Engineer: The target is the signal transduction histidine kinase dimerisation/phosphoacceptor domain-containing protein from Candidatus Aeolococcaceae.

Target sequence, possibly a single domain: MAEPPFQDGGDAPGGSAHLRHLAHELRQPLVVAVGYVSMLEDGSFGELPAEVRTVLRTVAERLDAMNGIIDDFAEGGEPAL

Starting minibinder: SENELTAALLTIILARAIDLRDLPRDKHREAVAAGDTLAARVMFFLYERAEDIIEVTRAAMRPHEREVERERERAR

The predicted pose of the binder on its target:
């Protein structure tokens, strides 16, 4: 999926601005972690043993899950219930 | 409410970030004990990235916790 465009003025705002700001703050270390995990998996730091690659897959999956949770809260996907 | 949503988000992310940290932390200890320098470096690096997430999450939680504490004092 493509990233949201930087000139995007067409997205309808959905949740509160406070939650979106918080989501932005939480995403910053997540983006860094995802980037490093991706580089480790691509072999940018050399070939890694199978045991290390298994841990990397688990970490990548947990990072994806956290991003999904943040998206749900920030975009109004989490009900107010 | 906004306070309830904030608390839910932060609580969930903190728990997930701690789980994210604990796995490479344990694997780092094992790798150090085994003398596996490459695995140890990678696991410590992943631990550090999880700690970054924990720190940002905790920093956001401190103002929220103070607000909750203020409300408890009023309720007494």
């Amino acid at each position: 999926m493509a990233e949201p465009p930087f000139q995007d003025g067409g997205d309808a705002p959905g949740g509160s601005a406070h939650l979106r700001h918080l989501a932005h703050e939480l995403r910053q270390p997540l983006v860094v972690a995802v980037g490093y995990v991706s580089m480790l998996e691509d072999g940018s730091f050399g070939e890694l043993p199978a045991e290390v690659r298994t841990v990397l897959r688990t970490v990548a999956e947990r990072l994806d899950a956290m991003n999904g949770i943040i998206d749900d809260f920030a975009e109004g996907g989490e009900p107010a219930l | 409410s906004e306070n309830e949503l904030t608390a839910a988000l932060l609580t969930i992310i903190l728990a997930r970030a701690i789980d994210l940290r604990d796995l490479p932390r344990d694997k780092h200890r094992e790798a150090v004990a085994a003398g596996d320098t490459l695995a140890a470096r990678v696991m410590f690096f992943l631990y550090e990235r999880a700690e970054d997430i924990i720190e940002v999450t905790r920093a956001a939680m401190r103002p929220h916790e103070r607000e909750v504490e203020r409300e408890r004092e009023r309720a007494r």

Analyst: Every structure and effect on binding here comes from computation, not experiment.

Engineer: The first round is V56R, in the binder's second helix, where valine rests against target L26 and P29. How is it classified?

Analyst: As strongly affinity-reducing in the prediction, so it is dropped. Arginine keeps P29 but loses L26, and binder R49 loses target A33. A long, charged side chain may fit poorly against this nonpolar patch.

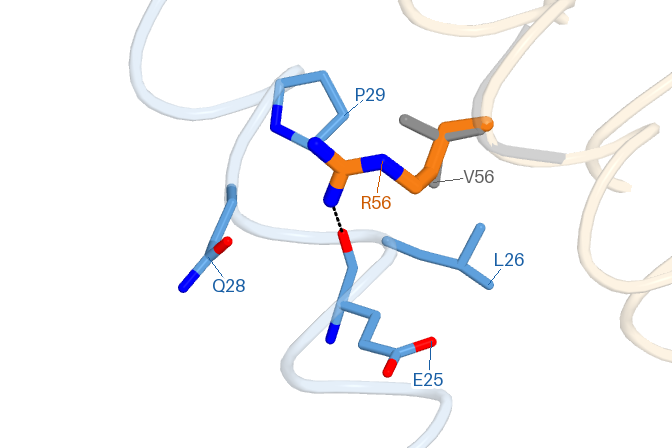
V56R near target E25, L26, Q28 and P29, with the old side chain gray, the new one orange and target residues blue. Each close-up shows one of several predicted models, with close polar atoms joined by dashes; only those that persist from model to model count as bonds in the text.

Engineer: In the binder's first helix, I13 contacts target L26, M66, I69 and I70. Would I13Y mature affinity?

Analyst: Yes, it is predicted to, and this becomes the best design so far. Tyrosine gives up I69, keeps the others and hydrogen-bonds to the backbone of target L26. Its ring probably fills the hydrophobic site while its hydroxyl finds a polar partner.

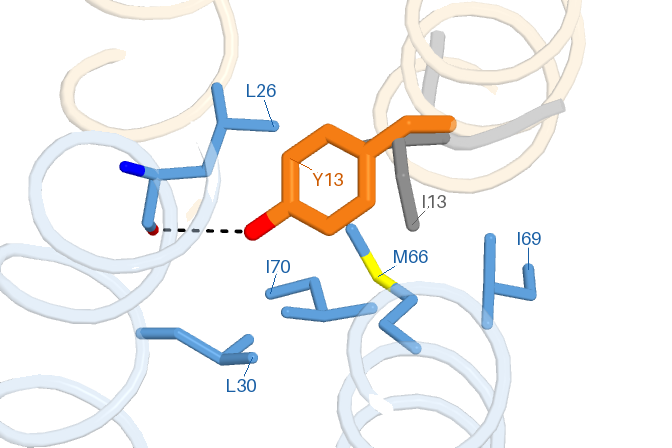
I13Y among target L26, L30, M66, I69 and I70.

Engineer: With tyrosine making those contacts, is Y13L expected to enhance or reduce affinity?

Analyst: To reduce it sharply, so tyrosine stays. The leucine variant has no reliable binding arrangement. Hydrophobicity alone seems insufficient here, though there are no contacts to explain the size of the loss.

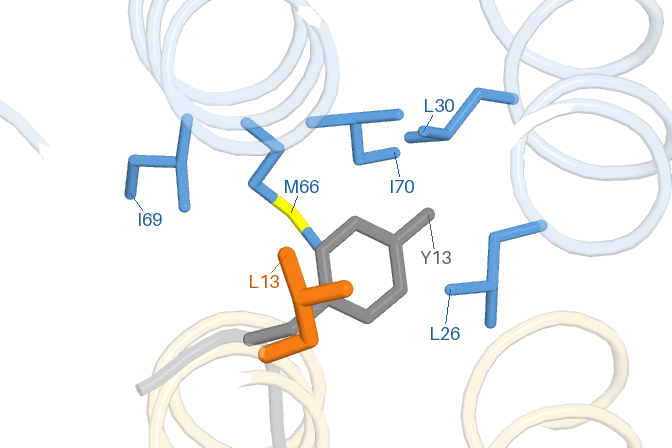
Y13L among target L26, L30, M66, I69 and I70.

Engineer: How does V56R classify with Y13 present, again replacing the valine against target L26 and P29?

Analyst: As neutral in the prediction, and valine stays. Arginine again keeps P29 and loses L26, but now hydrogen-bonds to target Q28, while binder Y13 reaches target L30. These additions may compensate, so the mutation's cost appears to depend on its surroundings.

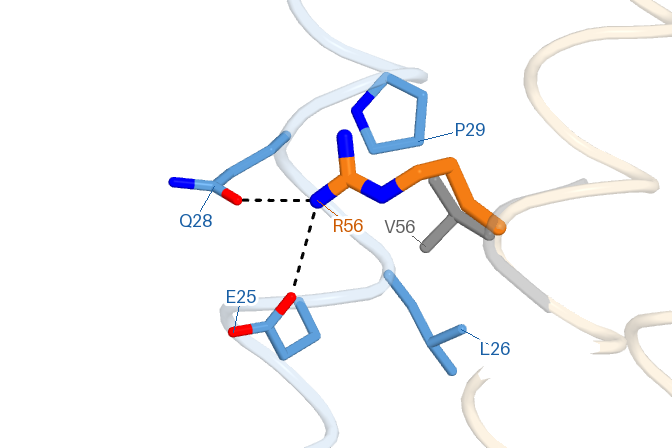
V56R beside target E25, L26, Q28 and P29.

Engineer: Binder L5, early in the first helix, leans on target L19. Is L5R affinity-maturing?

Analyst: Yes, by prediction, giving a new best design so far. Arginine only grazes target L19 and F73. Binder Y13 picks up target I69, while binder A8 and L9 lose contacts. These changes don't clearly explain the gain.

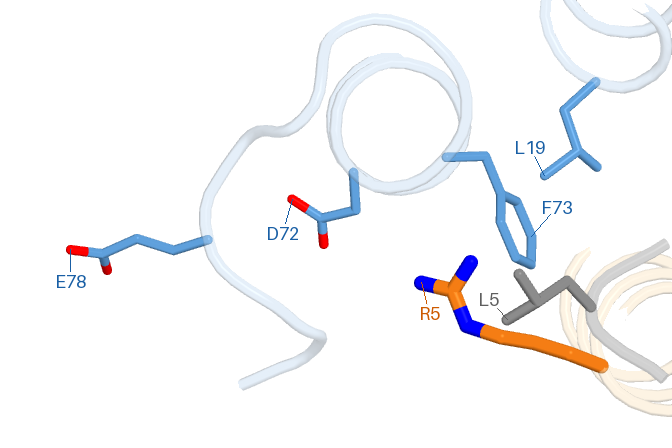
L5R near target L19, D72, F73 and E78.

Engineer: What is expected from R5K with I53M? That arginine skims target L19 and F73, and I53, in the binder's second helix, meets target P29 and L30.

Analyst: Neither enhancement nor reduction is expected, and neither mutation is kept. Lysine rests on L19, and methionine adds target L63 to isoleucine's contacts. Both may be adequate substitutes, but the pair could hide opposing effects.

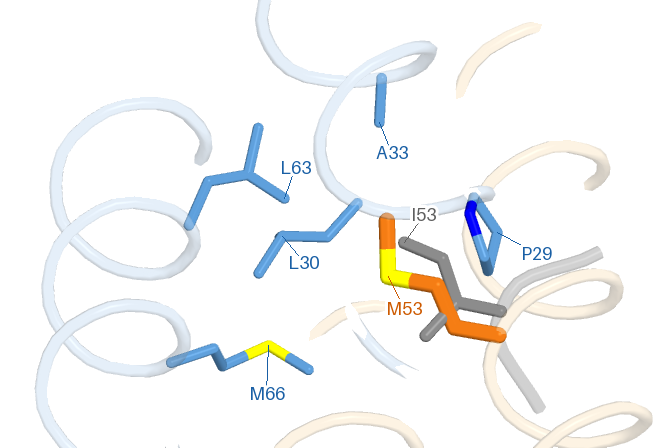
I53M among target P29, L30, A33, L63 and M66.

Engineer: Binder L10 touches target L22 and L26, and binder L46, on the other helix, touches target L56. How do L10F and L46I classify together?

Analyst: As strongly affinity-reducing in the model, so both leucines stay. Phenylalanine loses L26, isoleucine adds target L40 and V59, and binder M43 loses target V52. The bulkier ring or the branching near the backbone could disturb the fit, but neither mutation can be singled out.

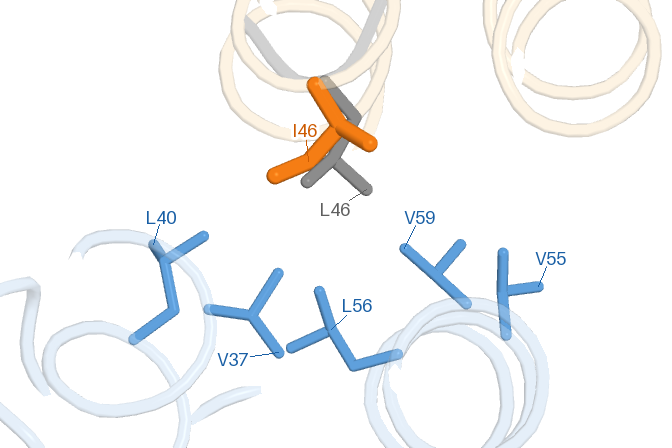
L46I among target V37, L40, V55, L56 and V59.

Engineer: Binder E30, in the first helix, has no consistent target contact. Would E30Q mature affinity?

Analyst: No, predicted affinity stays flat, and glutamate remains. Glutamine brushes target E51, and binder F45 loses target L40. Removing a negative charge near E51 could ease repulsion, but the contact is probably too marginal to matter.

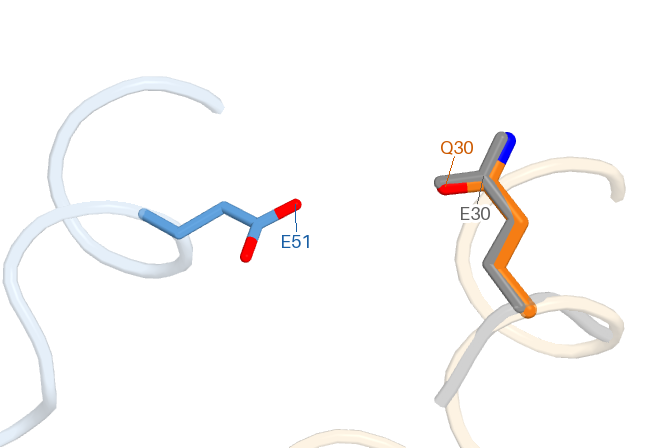
E30Q near target E51.

Engineer: Binder A17, also in the first helix, just reaches target M66. Is A17F expected to enhance or reduce affinity?

Analyst: A large reduction is expected, so alanine stays. Phenylalanine contacts target A33, V37 and V59, but the binder shifts. Binder L10 loses target L22, Y13 loses target I69, and D19 loses its backbone hydrogen bond with target R62. The ring probably needs more room than the original arrangement allows.

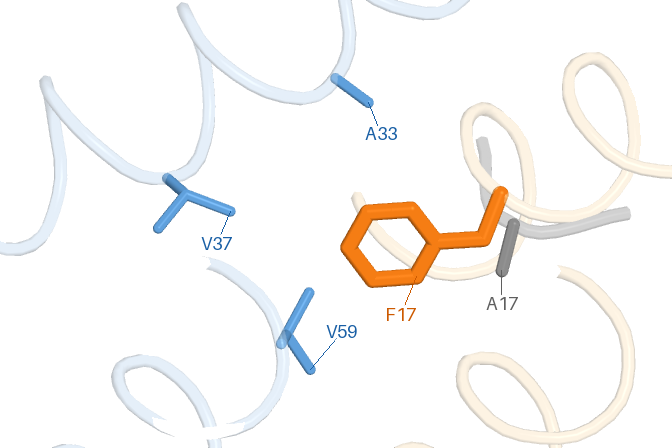
A17F near target A33, V37 and V59, with the old binder laid onto the new pose.

Engineer: How would you classify R5M, replacing the binder arginine that grazes target L19 and F73?

Analyst: Predicted neutral, so arginine stays. Methionine lies against F73, and binder R16 gains target I69. Since an uncharged side chain does about as well, positive charge is unlikely to explain the earlier gain at this position.

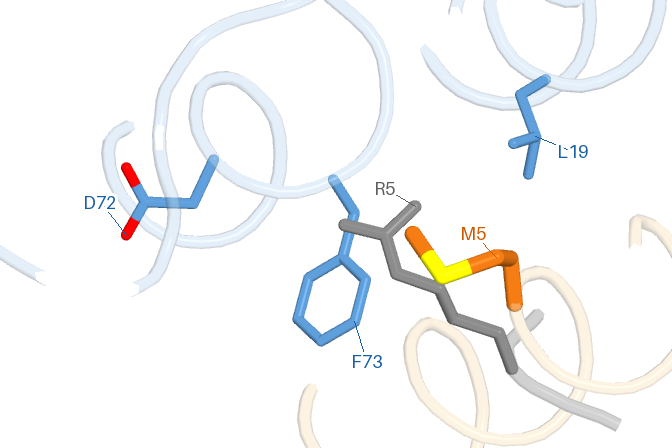
R5M near target L19, D72 and F73.

Engineer: L38, in the binder's second helix, rests on L48 in a target loop. Is L38V affinity-maturing?

Analyst: No, modelled affinity holds level, and leucine remains. The shorter valine only skims target L48 and P49, suggesting that close packing on this loop contributes little.

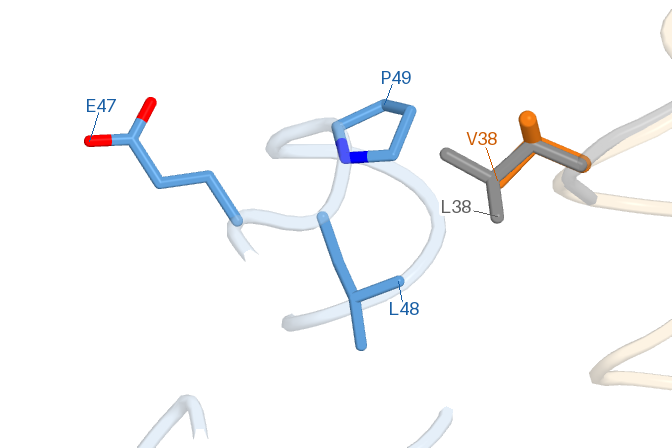
L38V beside target E47, L48 and P49.

Engineer: P24, in the binder's first helix, has no stable target contact, and R49, in its second, brushes target A33 and Y36. What is expected of P24L with R49K?

Analyst: Enhanced affinity is expected, and both enter the best design so far. Leucine contacts target V59, while lysine grazes target V32 and A33. Binder R5 gains a salt bridge with target D72, although binder D19 loses its hydrogen bond and L23 loosens. Replacing proline may steady the helix and add hydrophobic contact, but the credit belongs to the pair.

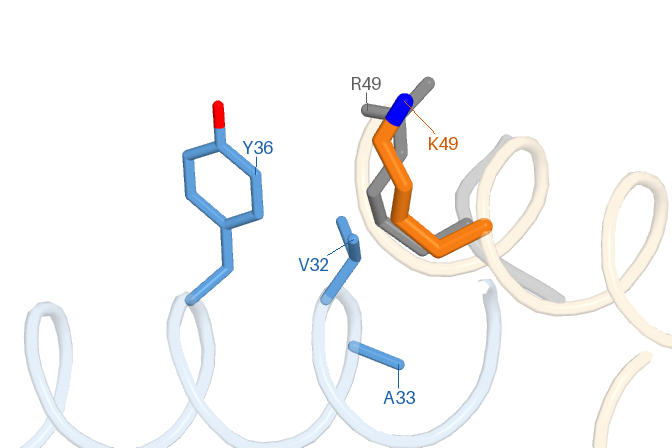
R49K near target V32, A33 and Y36.

Engineer: That leaves binder L23 lightly touching target T58 and R62. How does L23M classify?

Analyst: As neutral in the prediction, and it is not kept. Methionine reaches target V55, perhaps just exchanging one modest contact for another.

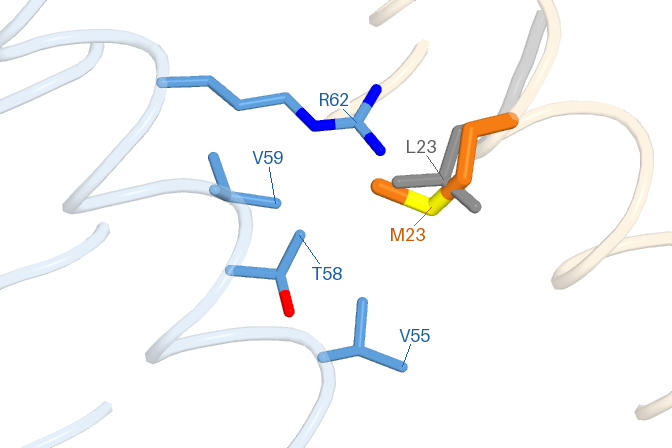
L23M near target V55, T58, V59 and R62.

Engineer: E2, at the start of the binder, lies against target L19. Would E2S mature affinity?

Analyst: No, computed affinity stays flat, so E2 remains. The smaller serine hardly reaches L19, which suggests that this contact bears little load.

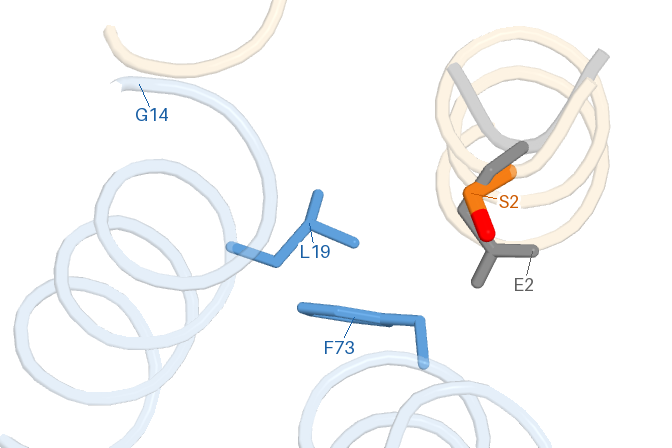
E2S near target G14, L19 and F73.

Engineer: Binder R5 now has its salt bridge with target D72. Is R5N expected to enhance or reduce affinity?

Analyst: Neither is expected, and arginine stays. Asparagine makes no lasting target contact, so the bridge appears dispensable, perhaps because water competes for those charges.

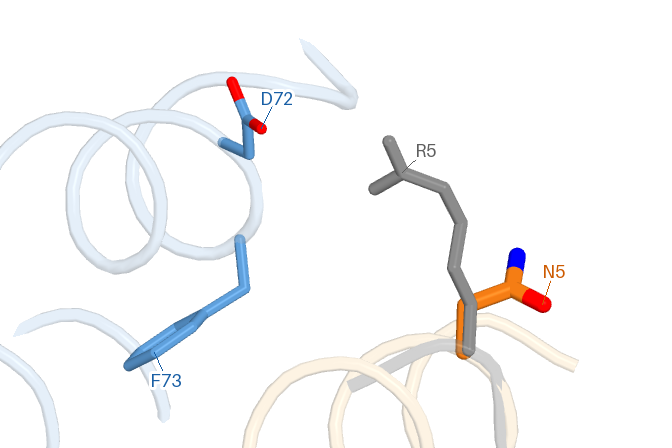
R5N near target D72 and F73.

Engineer: One helical turn along, binder L9 contacts target I69, D72 and F73. How does L9E classify?

Analyst: Predicted neutral, and leucine remains. Glutamate gives up that packing and brings its negative charge close to D72. Both would ordinarily be unfavorable, so the contacts don't explain the tolerance.

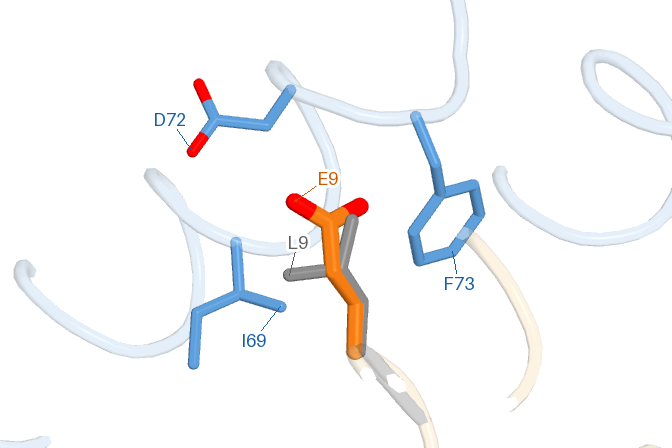
L9E beside target I69, D72 and F73.

Engineer: A39, in the binder's second helix, just brushes target V52. Is A39V affinity-maturing?

Analyst: No, predicted affinity is about the same, and alanine stays. Valine settles against V52, but binder L38 loses target L48, so the changes may cancel.

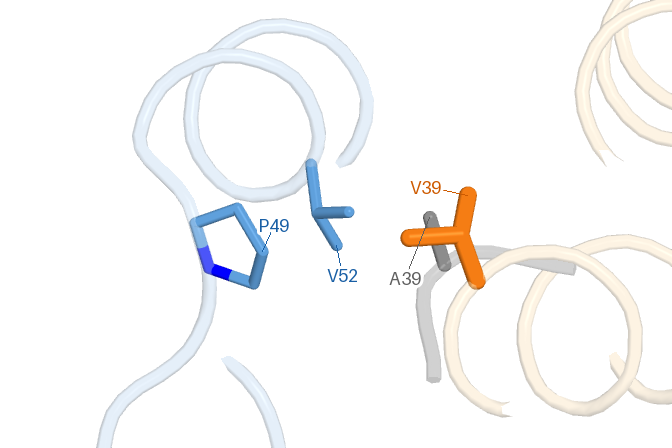
A39V near target P49 and V52.

Engineer: Which design is best overall?

Analyst: The one carrying L5R, I13Y, P24L and R49K. It is predicted to bind far better than the start, with a confidently modelled interface.

Final sequence: SENERTAALLTIYLARAIDLRDLLRDKHREAVAAGDTLAARVMFFLYEKAEDIIEVTRAAMRPHEREVERERERAR

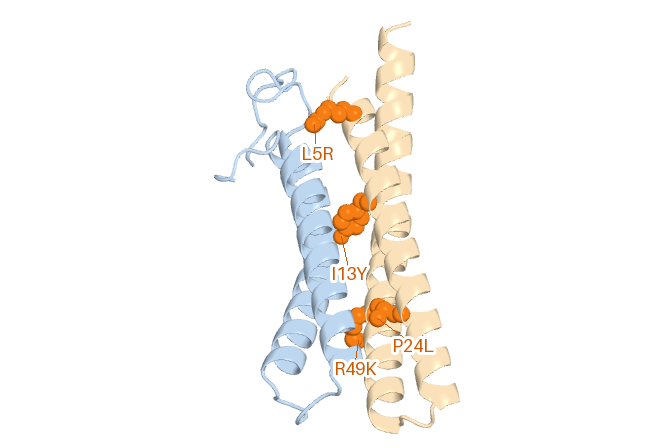
The final complex, with the target pale blue, the binder pale orange and side chains that differ from the start as orange spheres.

Engineer: What does this target want from a binder?

Analyst: The predictions favor two helices presenting well-fitted, mostly hydrophobic side chains. The clearest preference is tyrosine at binder position 13, against target L26, M66, I69 and I70, although its hydrogen bond is not evident in the final model. On the same helix, binder L10 covers target L22 and F73, and L20 and L24 meet target V59. On the second, binder V42 and L46 contact target L40, M43 meets target V52 and V55, and I53 and V56 cover the patch around target P29. Several of these were never varied alone, so their importance is inferred from structure.

The predictions also favor keeping position 17 small and retaining L24 and K49 together. Binder positions 2, 9, 23, 30, 38 and 39 tolerate the substitutions tried, and position 5 does not need a salt bridge. They disfavor leucine at 13, phenylalanine at 17 and L10F combined with L46I, while arginine at 56 is neutral at best. An added contact seems worthwhile only when the surrounding fit survives.